Biochemist: The target is a bacterial GAF domain-containing protein, with this sequence: MNKQPAFDEILELVKESELTGRELREFAMAQLDTLPTYDWSGIYILRGEMLHLDAYVGAATDHTEIPVGRGVCGTAVAENKNQVIVDVRELSNYLSCSAFTRSELVVLIRNGETILGQIDIDGHEIGAFDAQDERFLEDLAALLAYRWE

The starting design is a 94-residue minibinder: MPDRTLTIQIRQTDPGEYEVSYNAEFPLYRMDAEALEEVLEEAARVAESDDGRLVGATFRRKDGRLSLQLSLDVPEDSPSRERLIRLIRRLARR

Structure prediction before any mutation:
């Protein structure tokens, strides 16, 4: 199935929105929730050495604050690199926010070289996310970064 | 204060079939609708107990499948909390 038309539509909706800040991030997460296999979608904001859960759609989680270096999300910041995890059950450094999660995609949100935060997507299927999803979320992250406050 | 939240997560996997988890812990507990009803009735008893209350309930539908999350404020050492957890374990794997 071709995912790109749905990705393009979401990017256009976010681009055309007049929202900013947290409201835009909430809108964007709601749009991601319409996609198959995007079973939990959220944004963490980086403040110092701690990621703080901001906007999300999906099950509530106890991982509302994640130290840099901890879990997939903390590793993304520590390594300054997106994380594409085919199967979370094969990781020793996985922080479970839901026992149903099998795969995860984390994409950093940047302003230049500064990490503002990250988009975190959980899927209930192994291998739910690939390079096409990663590129889509990088484009989305850029739109969110321009209207971050 | 110790974490007093007990979160029960329920996901429909097929018609009449559900997976249940609490506090995002393994294992996943598989149940039919009748077993799930017993679990929900016990969760209601926890919410009505002297030391428990329901602090959140979320119902979602995605891709034609249902999910439910219940959040209970109840001490970790509460007898009612322990009864609910034991029930989940007992009713699973049918």
């Amino acid at each position: 199935m071709n995912k790109q038309p749905a990705f393009d539509e979401i990017l256009e909706l976010v681009k055309e929105s007049e929202l900013t800040g947290r409201e835009l991030r909430e809108f964007a997460m709601a749009q991601l929730d319409t996609l198959p296999t995007y079973d939990w979608s959220g944004i963490y904001i980086l403040r110092g050495e701690m990621l703080h859960l901001d906007a999300y759609v999906g099950a509530a989680t106890d991982h509302t604050e994640i130290p840099v270096g901890r879990g997939v999300c903390g590793t993304a910041v520590a390594e300054n690199k997106n994380q594409v995890i085919v199967d979370v059950r094969e990781l020793s450094n996985y922080l479970s926010c839901s026992a149903f999660t099998r795969s995860e995609l984390v994409v950093l949100i940047r302003n230049g070289e500064t990490i503002l935060g990250q988009i975190d997507i959980d899927g209930h299927e192994i291998g739910a996310f690939d390079a096409q999803d990663e590129r889509f979320l990088e484009d989305l992250a850029a739109l969110l970064a321009y209207r971050w406050e | 204060m110790p974490d007093r939240t007990l979160t029960i997560q329920i996901r429909q996997t097929d018609p009449g079939e559900y997976e249940v988890s609490y506090n995002a812990e393994f294992p996943l507990y598989r149940m039919d609708a009748e077993a799930l009803e017993e679990v929900l009735e016990e969760a209601a008893r926890v919410a009505e107990s002297d030391d428990g209350r329901l602090v959140g309930a979320t119902f979602r539908r995605k891709d034609g499948r249902l999910s439910l999350q219940l959040s209970l404020d109840v001490p970790e050492d509460s007898p009612s909390r322990e009864r609910l957890i034991r029930l989940i374990r007992r009713l699973a794997r049918r």

How does it sit on the target?

Structural biologist: Every structure and binding outcome here is computed, not measured. The binder mainly meets target loops. Its strand residues R11 and E19 lie against target F100, with R11 also reaching H124. From the binder's loops, A24 makes a backbone hydrogen bond to target S96, F26 rests on target R89 and A99, and L28 covers target A99 and F100. On strand 4, binder R60 and K62 both form salt bridges with target D33, and K62 also hydrogen-bonds to the target backbone at D33 and L35.

Biochemist: What does the binder mutation T58Q, on strand 4, do?

Structural biologist: It is expected to enhance affinity. Threonine has no stable contact, whereas glutamine hydrogen-bonds to the backbone of target G58 and A60 and lies against A59. Its extra length probably brings the amide within reach of that loop. This candidate becomes the parent, the design on which further mutations are made.

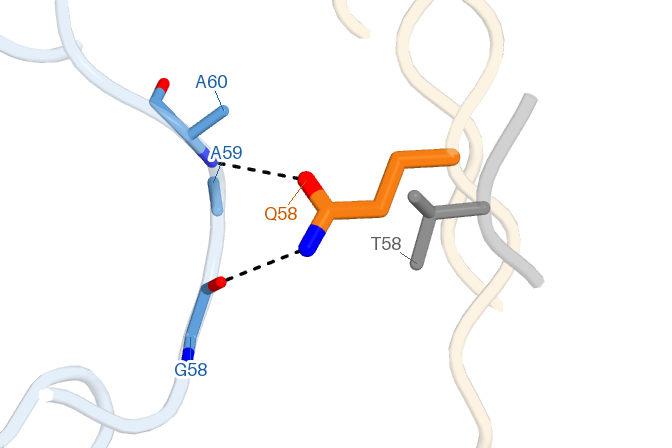
T58Q beside target G58, A59 and A60, with the old side chain gray, the new one orange and target residues blue. These views use one predicted model apiece and draw its polar contacts as dashes; the description keeps to bonds found in a majority of the models.

Biochemist: How about I10F on strand 1, L28I in a loop and R60I on strand 4, together?

Structural biologist: Predicted affinity hardly moves, so the parent stays. Binder position 10 still grazes target F100, and position 28 still covers A99 and F100. Binder I60 gives up the salt bridge to target D33 and rests on A59 instead of G58. Gains and losses may cancel, but this candidate cannot separate them.

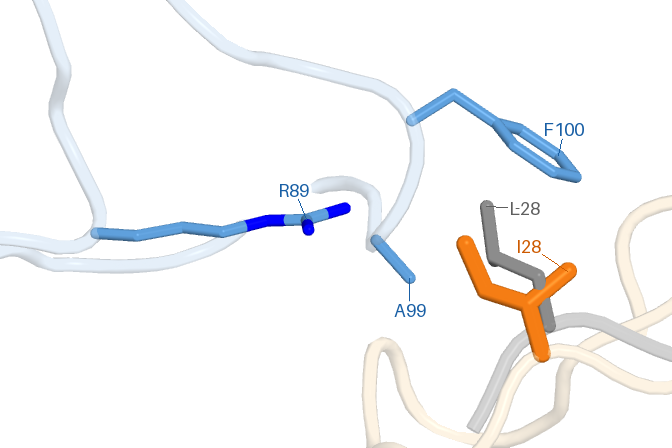
L28I with target R89, A99 and F100.

Biochemist: And T13I, on strand 1?

Structural biologist: Affinity is expected to stay about level, and the mutation is left behind. Neither side chain holds a contact with the target, so the added hydrophobic surface has no evident partner.

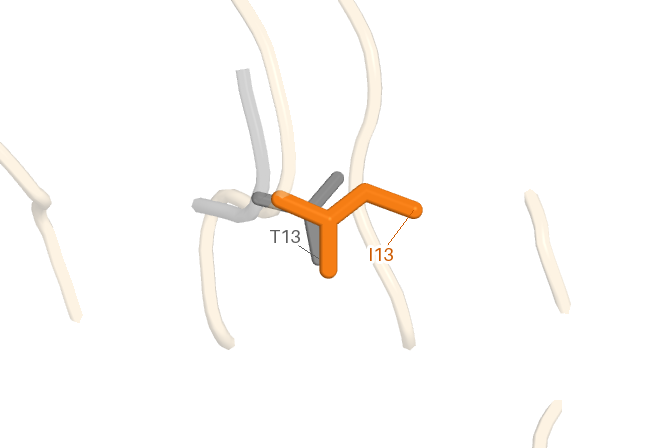
T13I, with no target residue near enough to draw.

Biochemist: What happens with D63N, in the loop after strand 4?

Structural biologist: Enhanced affinity is expected, and N63 joins the parent. Aspartate only brushes target P36, while asparagine settles against it and hydrogen-bonds to its backbone. An amide can donate a hydrogen bond to a carbonyl, which a charged carboxylate cannot, and that plausibly explains the gain. Neighbouring binder K62 also picks up a bond to the backbone of target Y38.

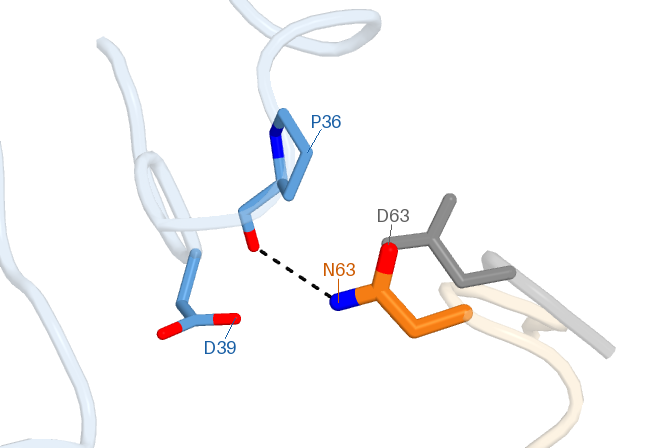
D63N with target P36 and D39.

Biochemist: Does E19D, on strand 2, change anything?

Structural biologist: Very little in predicted affinity, so the parent keeps E19. Both acids lie against target F100, suggesting that this contact tolerates a shorter side chain.

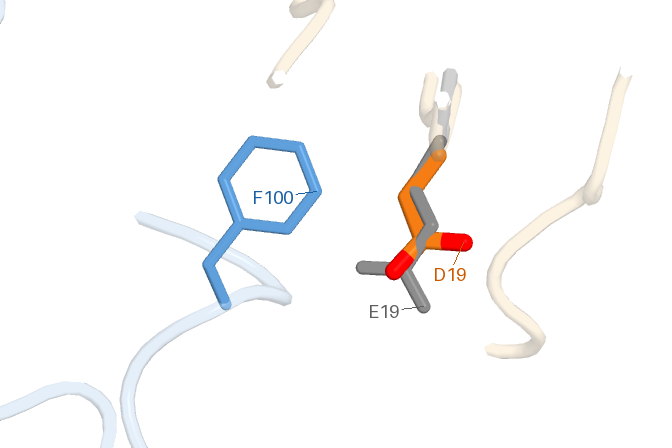
E19D next to target F100.

Biochemist: What about P2H, in the loop at the binder's N-terminus?

Structural biologist: This candidate is expected to bind much like the parent, which stands. Neither proline nor histidine engages the target consistently.

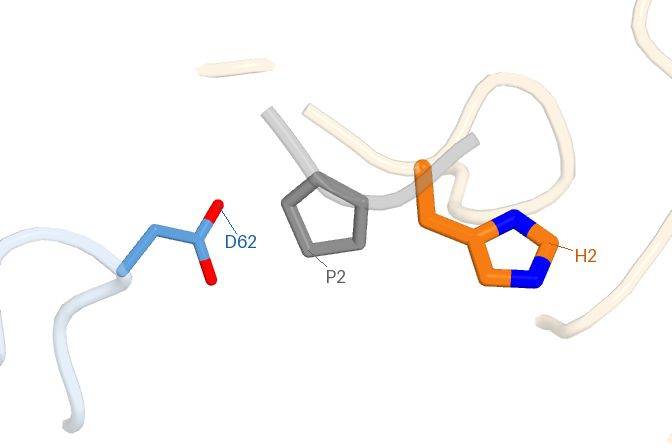
P2H with target D62.

Biochemist: Suppose R11L, E19D and K62R come together, on strands 1, 2 and 4?

Structural biologist: That combination is expected to reduce affinity sharply and is dropped. Binder L11 still meets target F100 but lacks arginine's hydrogen bond to H124. Binder R62 keeps lysine's polar contacts, adding a bond to the backbone of target P36 and a salt bridge with D39, while binder N63 stops resting on P36. More polar contacts at one residue therefore need not help the whole design. E19D is neutral alone, so suspicion falls on R11L, K62R or the combination.

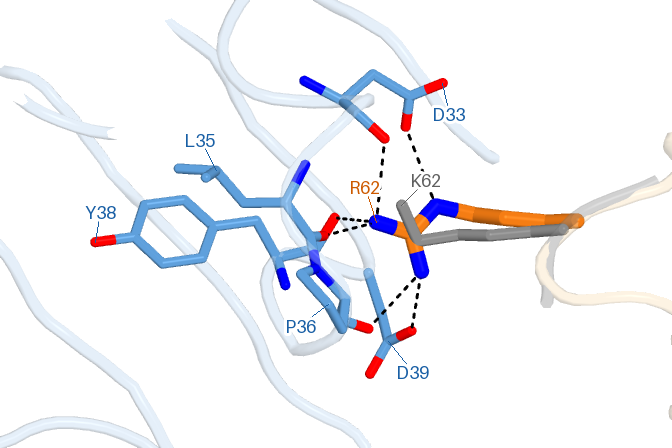
K62R among target D33, L35, P36, Y38 and D39.

Biochemist: How does R60K fare by itself?

Structural biologist: A large reduction in affinity is expected, so the parent keeps R60. Arginine pairs with target D33 and lies along target G58. With lysine, the prediction cannot place the binder reliably, leaving no new contacts to interpret. Positive charge alone seems insufficient here, and arginine's reach or flat guanidinium group may matter.

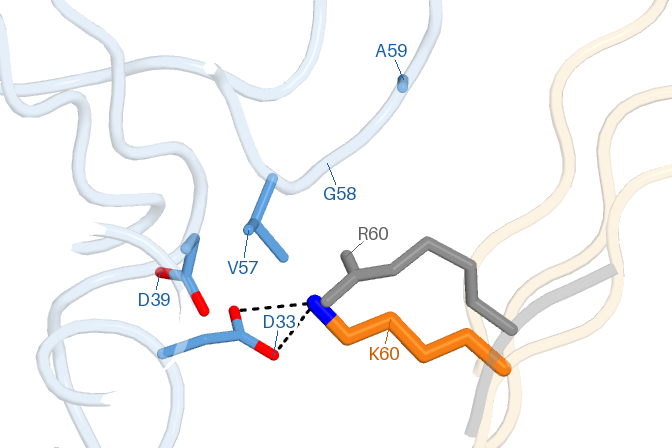
R60K with target D33, D39, V57, G58 and A59.

Biochemist: What of L28I combined with G56L on strand 4 and R86E on helix 2?

Structural biologist: Together they are expected to enhance affinity, and all three enter the parent. Binder I28 covers target A99 and F100 as leucine does, L56 gains a glancing contact with target A60, and position 86 has no lasting contact either way. Binder Q9 also comes to rest on target S98. These small shifts do not clearly explain the gain, and no single mutation can be credited.

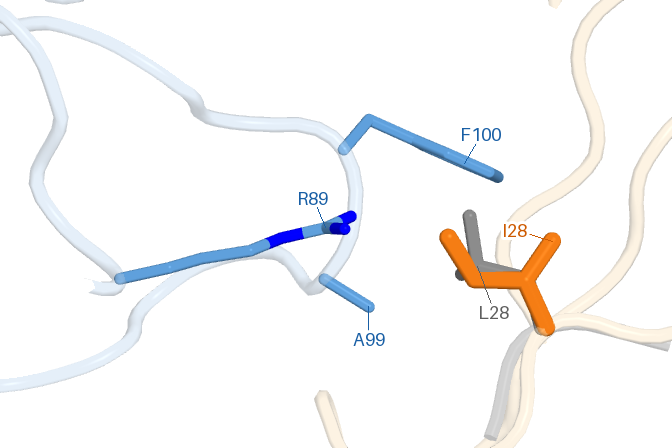
L28I shown with target R89, A99 and F100.

Biochemist: And D32S on strand 3, A47G on helix 1 and R65K on strand 5?

Structural biologist: No appreciable change in affinity is predicted, and none is kept. These binder positions have no persistent target contact before or after.

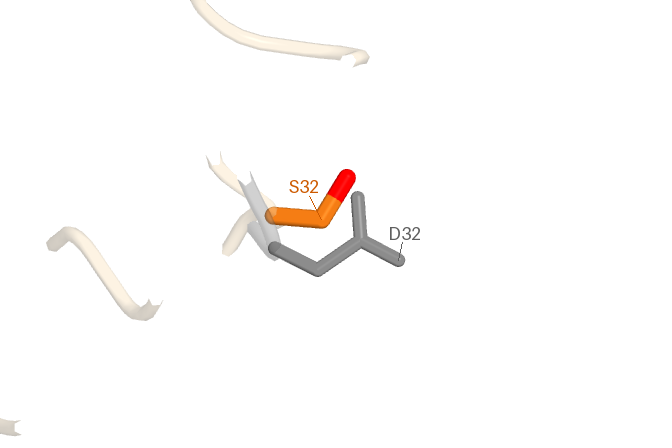
D32S, with no target residue close enough to show.

Biochemist: Where does a candidate with E19I, R60N and N63Q land?

Structural biologist: Far below the parent in predicted affinity, so it is set aside. Binder I19 still lies against target F100. However, N60 loses the salt bridge to target D33 and only skims G58 and A59, while Q63 touches target P36 without the backbone hydrogen bond. Binder K62 also slips away from target D39. Uncompensated losses around this patch are a likely cause, though their shares are unknown.

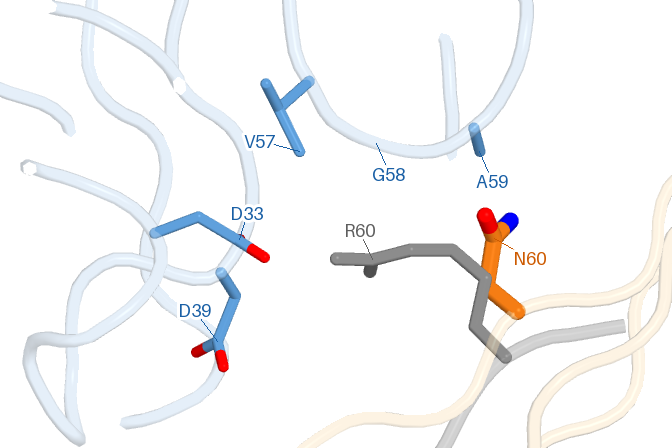
R60N with target D33, D39, V57, G58 and A59.

Biochemist: What does Q9E do on strand 1?

Structural biologist: It leaves expected affinity about the same, and Q9 stays. Glutamine bonds to the backbone of target C97 and rests on S98, whereas glutamate bonds to S98 and rests on F100. Elsewhere, binder Q58 loses its hold on target A59 and A60 as binder Q69 moves against them. It looks like a roughly even exchange.

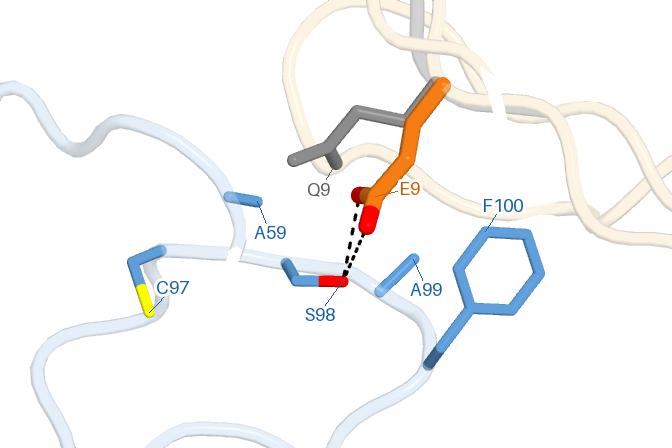
Q9E with target A59, C97, S98, A99 and F100.

Biochemist: And M1R, in the N-terminal loop?

Structural biologist: The prediction is essentially unchanged affinity, so the parent remains. Neither residue makes a sustained target contact, and the new charge finds no stable partner there.

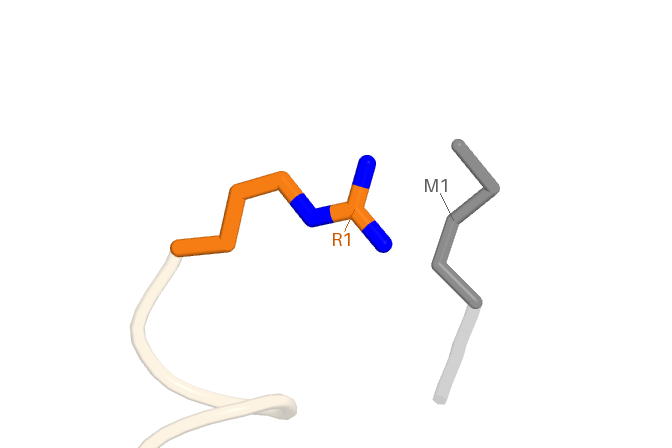
M1R, with the old binder laid onto the new pose and no target residue near enough to draw.

Biochemist: How do Q9Y, I10M and K62Y behave together?

Structural biologist: They are expected to reduce affinity greatly and are not carried forward. In the parent, Q9 bonds to the backbone of target C97, I10 grazes target F100, and K62 engages target D33, L35, Y38 and D39. The candidate's placement is too uncertain to describe its contacts. Tyrosine cannot reproduce an ammonium group among carbonyls and acids, which makes K62Y a plausible cause, but the other mutations may contribute.

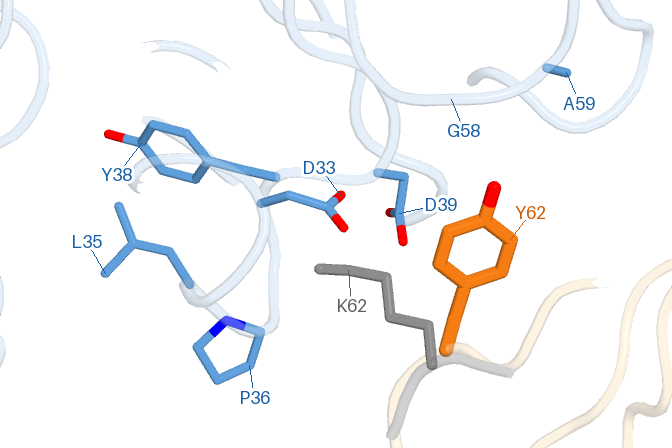
K62Y laid onto the parent's pose, with target D33, L35, P36, Y38, D39, G58 and A59.

Biochemist: What about T5K on strand 1, F26G in a loop and R60M on strand 4?

Structural biologist: This candidate is expected to enhance affinity and becomes the parent. Binder K5 forms a salt bridge with target D62, where threonine has no firm contact. G26 gives up phenylalanine's contact with target R89 and just brushes A99. M60 loses the bridge to target D33 but lies along both G58 and A59. Binder Q9 also switches its hydrogen bond from target C97 to S98 and meets F100. The new charge pair and methionine's flexible, nonpolar chain may outweigh the losses, although neither effect is isolated.

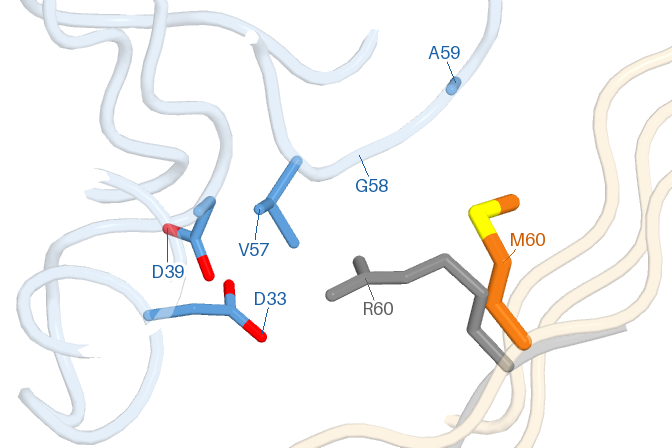
R60M with target D33, D39, V57, G58 and A59.

Biochemist: Which design comes out best overall?

Structural biologist: The one carrying T5K, F26G, L28I, G56L, T58Q, R60M, D63N and R86E. Its predicted affinity is far above that of the start, and its interface is modelled with confidence. Its sequence is: MPDRKLTIQIRQTDPGEYEVSYNAEGPIYRMDAEALEEVLEEAARVAESDDGRLVLAQFMRKNGRLSLQLSLDVPEDSPSRERLIELIRRLARR

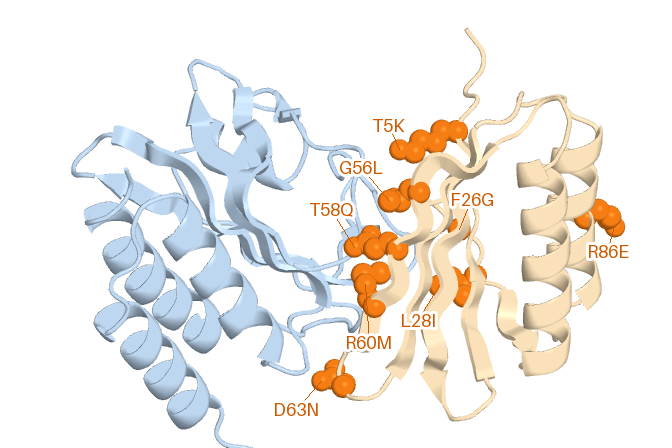
The whole final complex, with the target pale blue, the binder pale orange and side chains that differ from the start as orange spheres.

Biochemist: So what does this target want from a binder?

Structural biologist: The predictions favor side chains that hydrogen-bond to its exposed loop backbone. The clearest cases, each isolated by a single mutation, are binder Q58 against target G58 and A60, and binder N63 against target P36. Beside them, lysine at binder position 62 suits target D33 and the nearby backbone carbonyls.

Around target F100, the favored design packs Q9, R11, E19 and I28, with hydrogen bonds from Q9 to target S98 and from R11 to target H124. The backbone of binder A24 holds target S96 and A99. Binder K5 supplies a positive partner for target D62, though its own contribution is uncertain.

At binder position 60, the predictions accept arginine reaching target D33 or, alongside other mutations, methionine or isoleucine against target A59. They disfavor lysine there, despite the conserved charge. They also disfavor the combinations that replace K62 or that pair a short, polar N60 with the loss of N63. Candidates that change only positions away from the interface offer no predicted gain.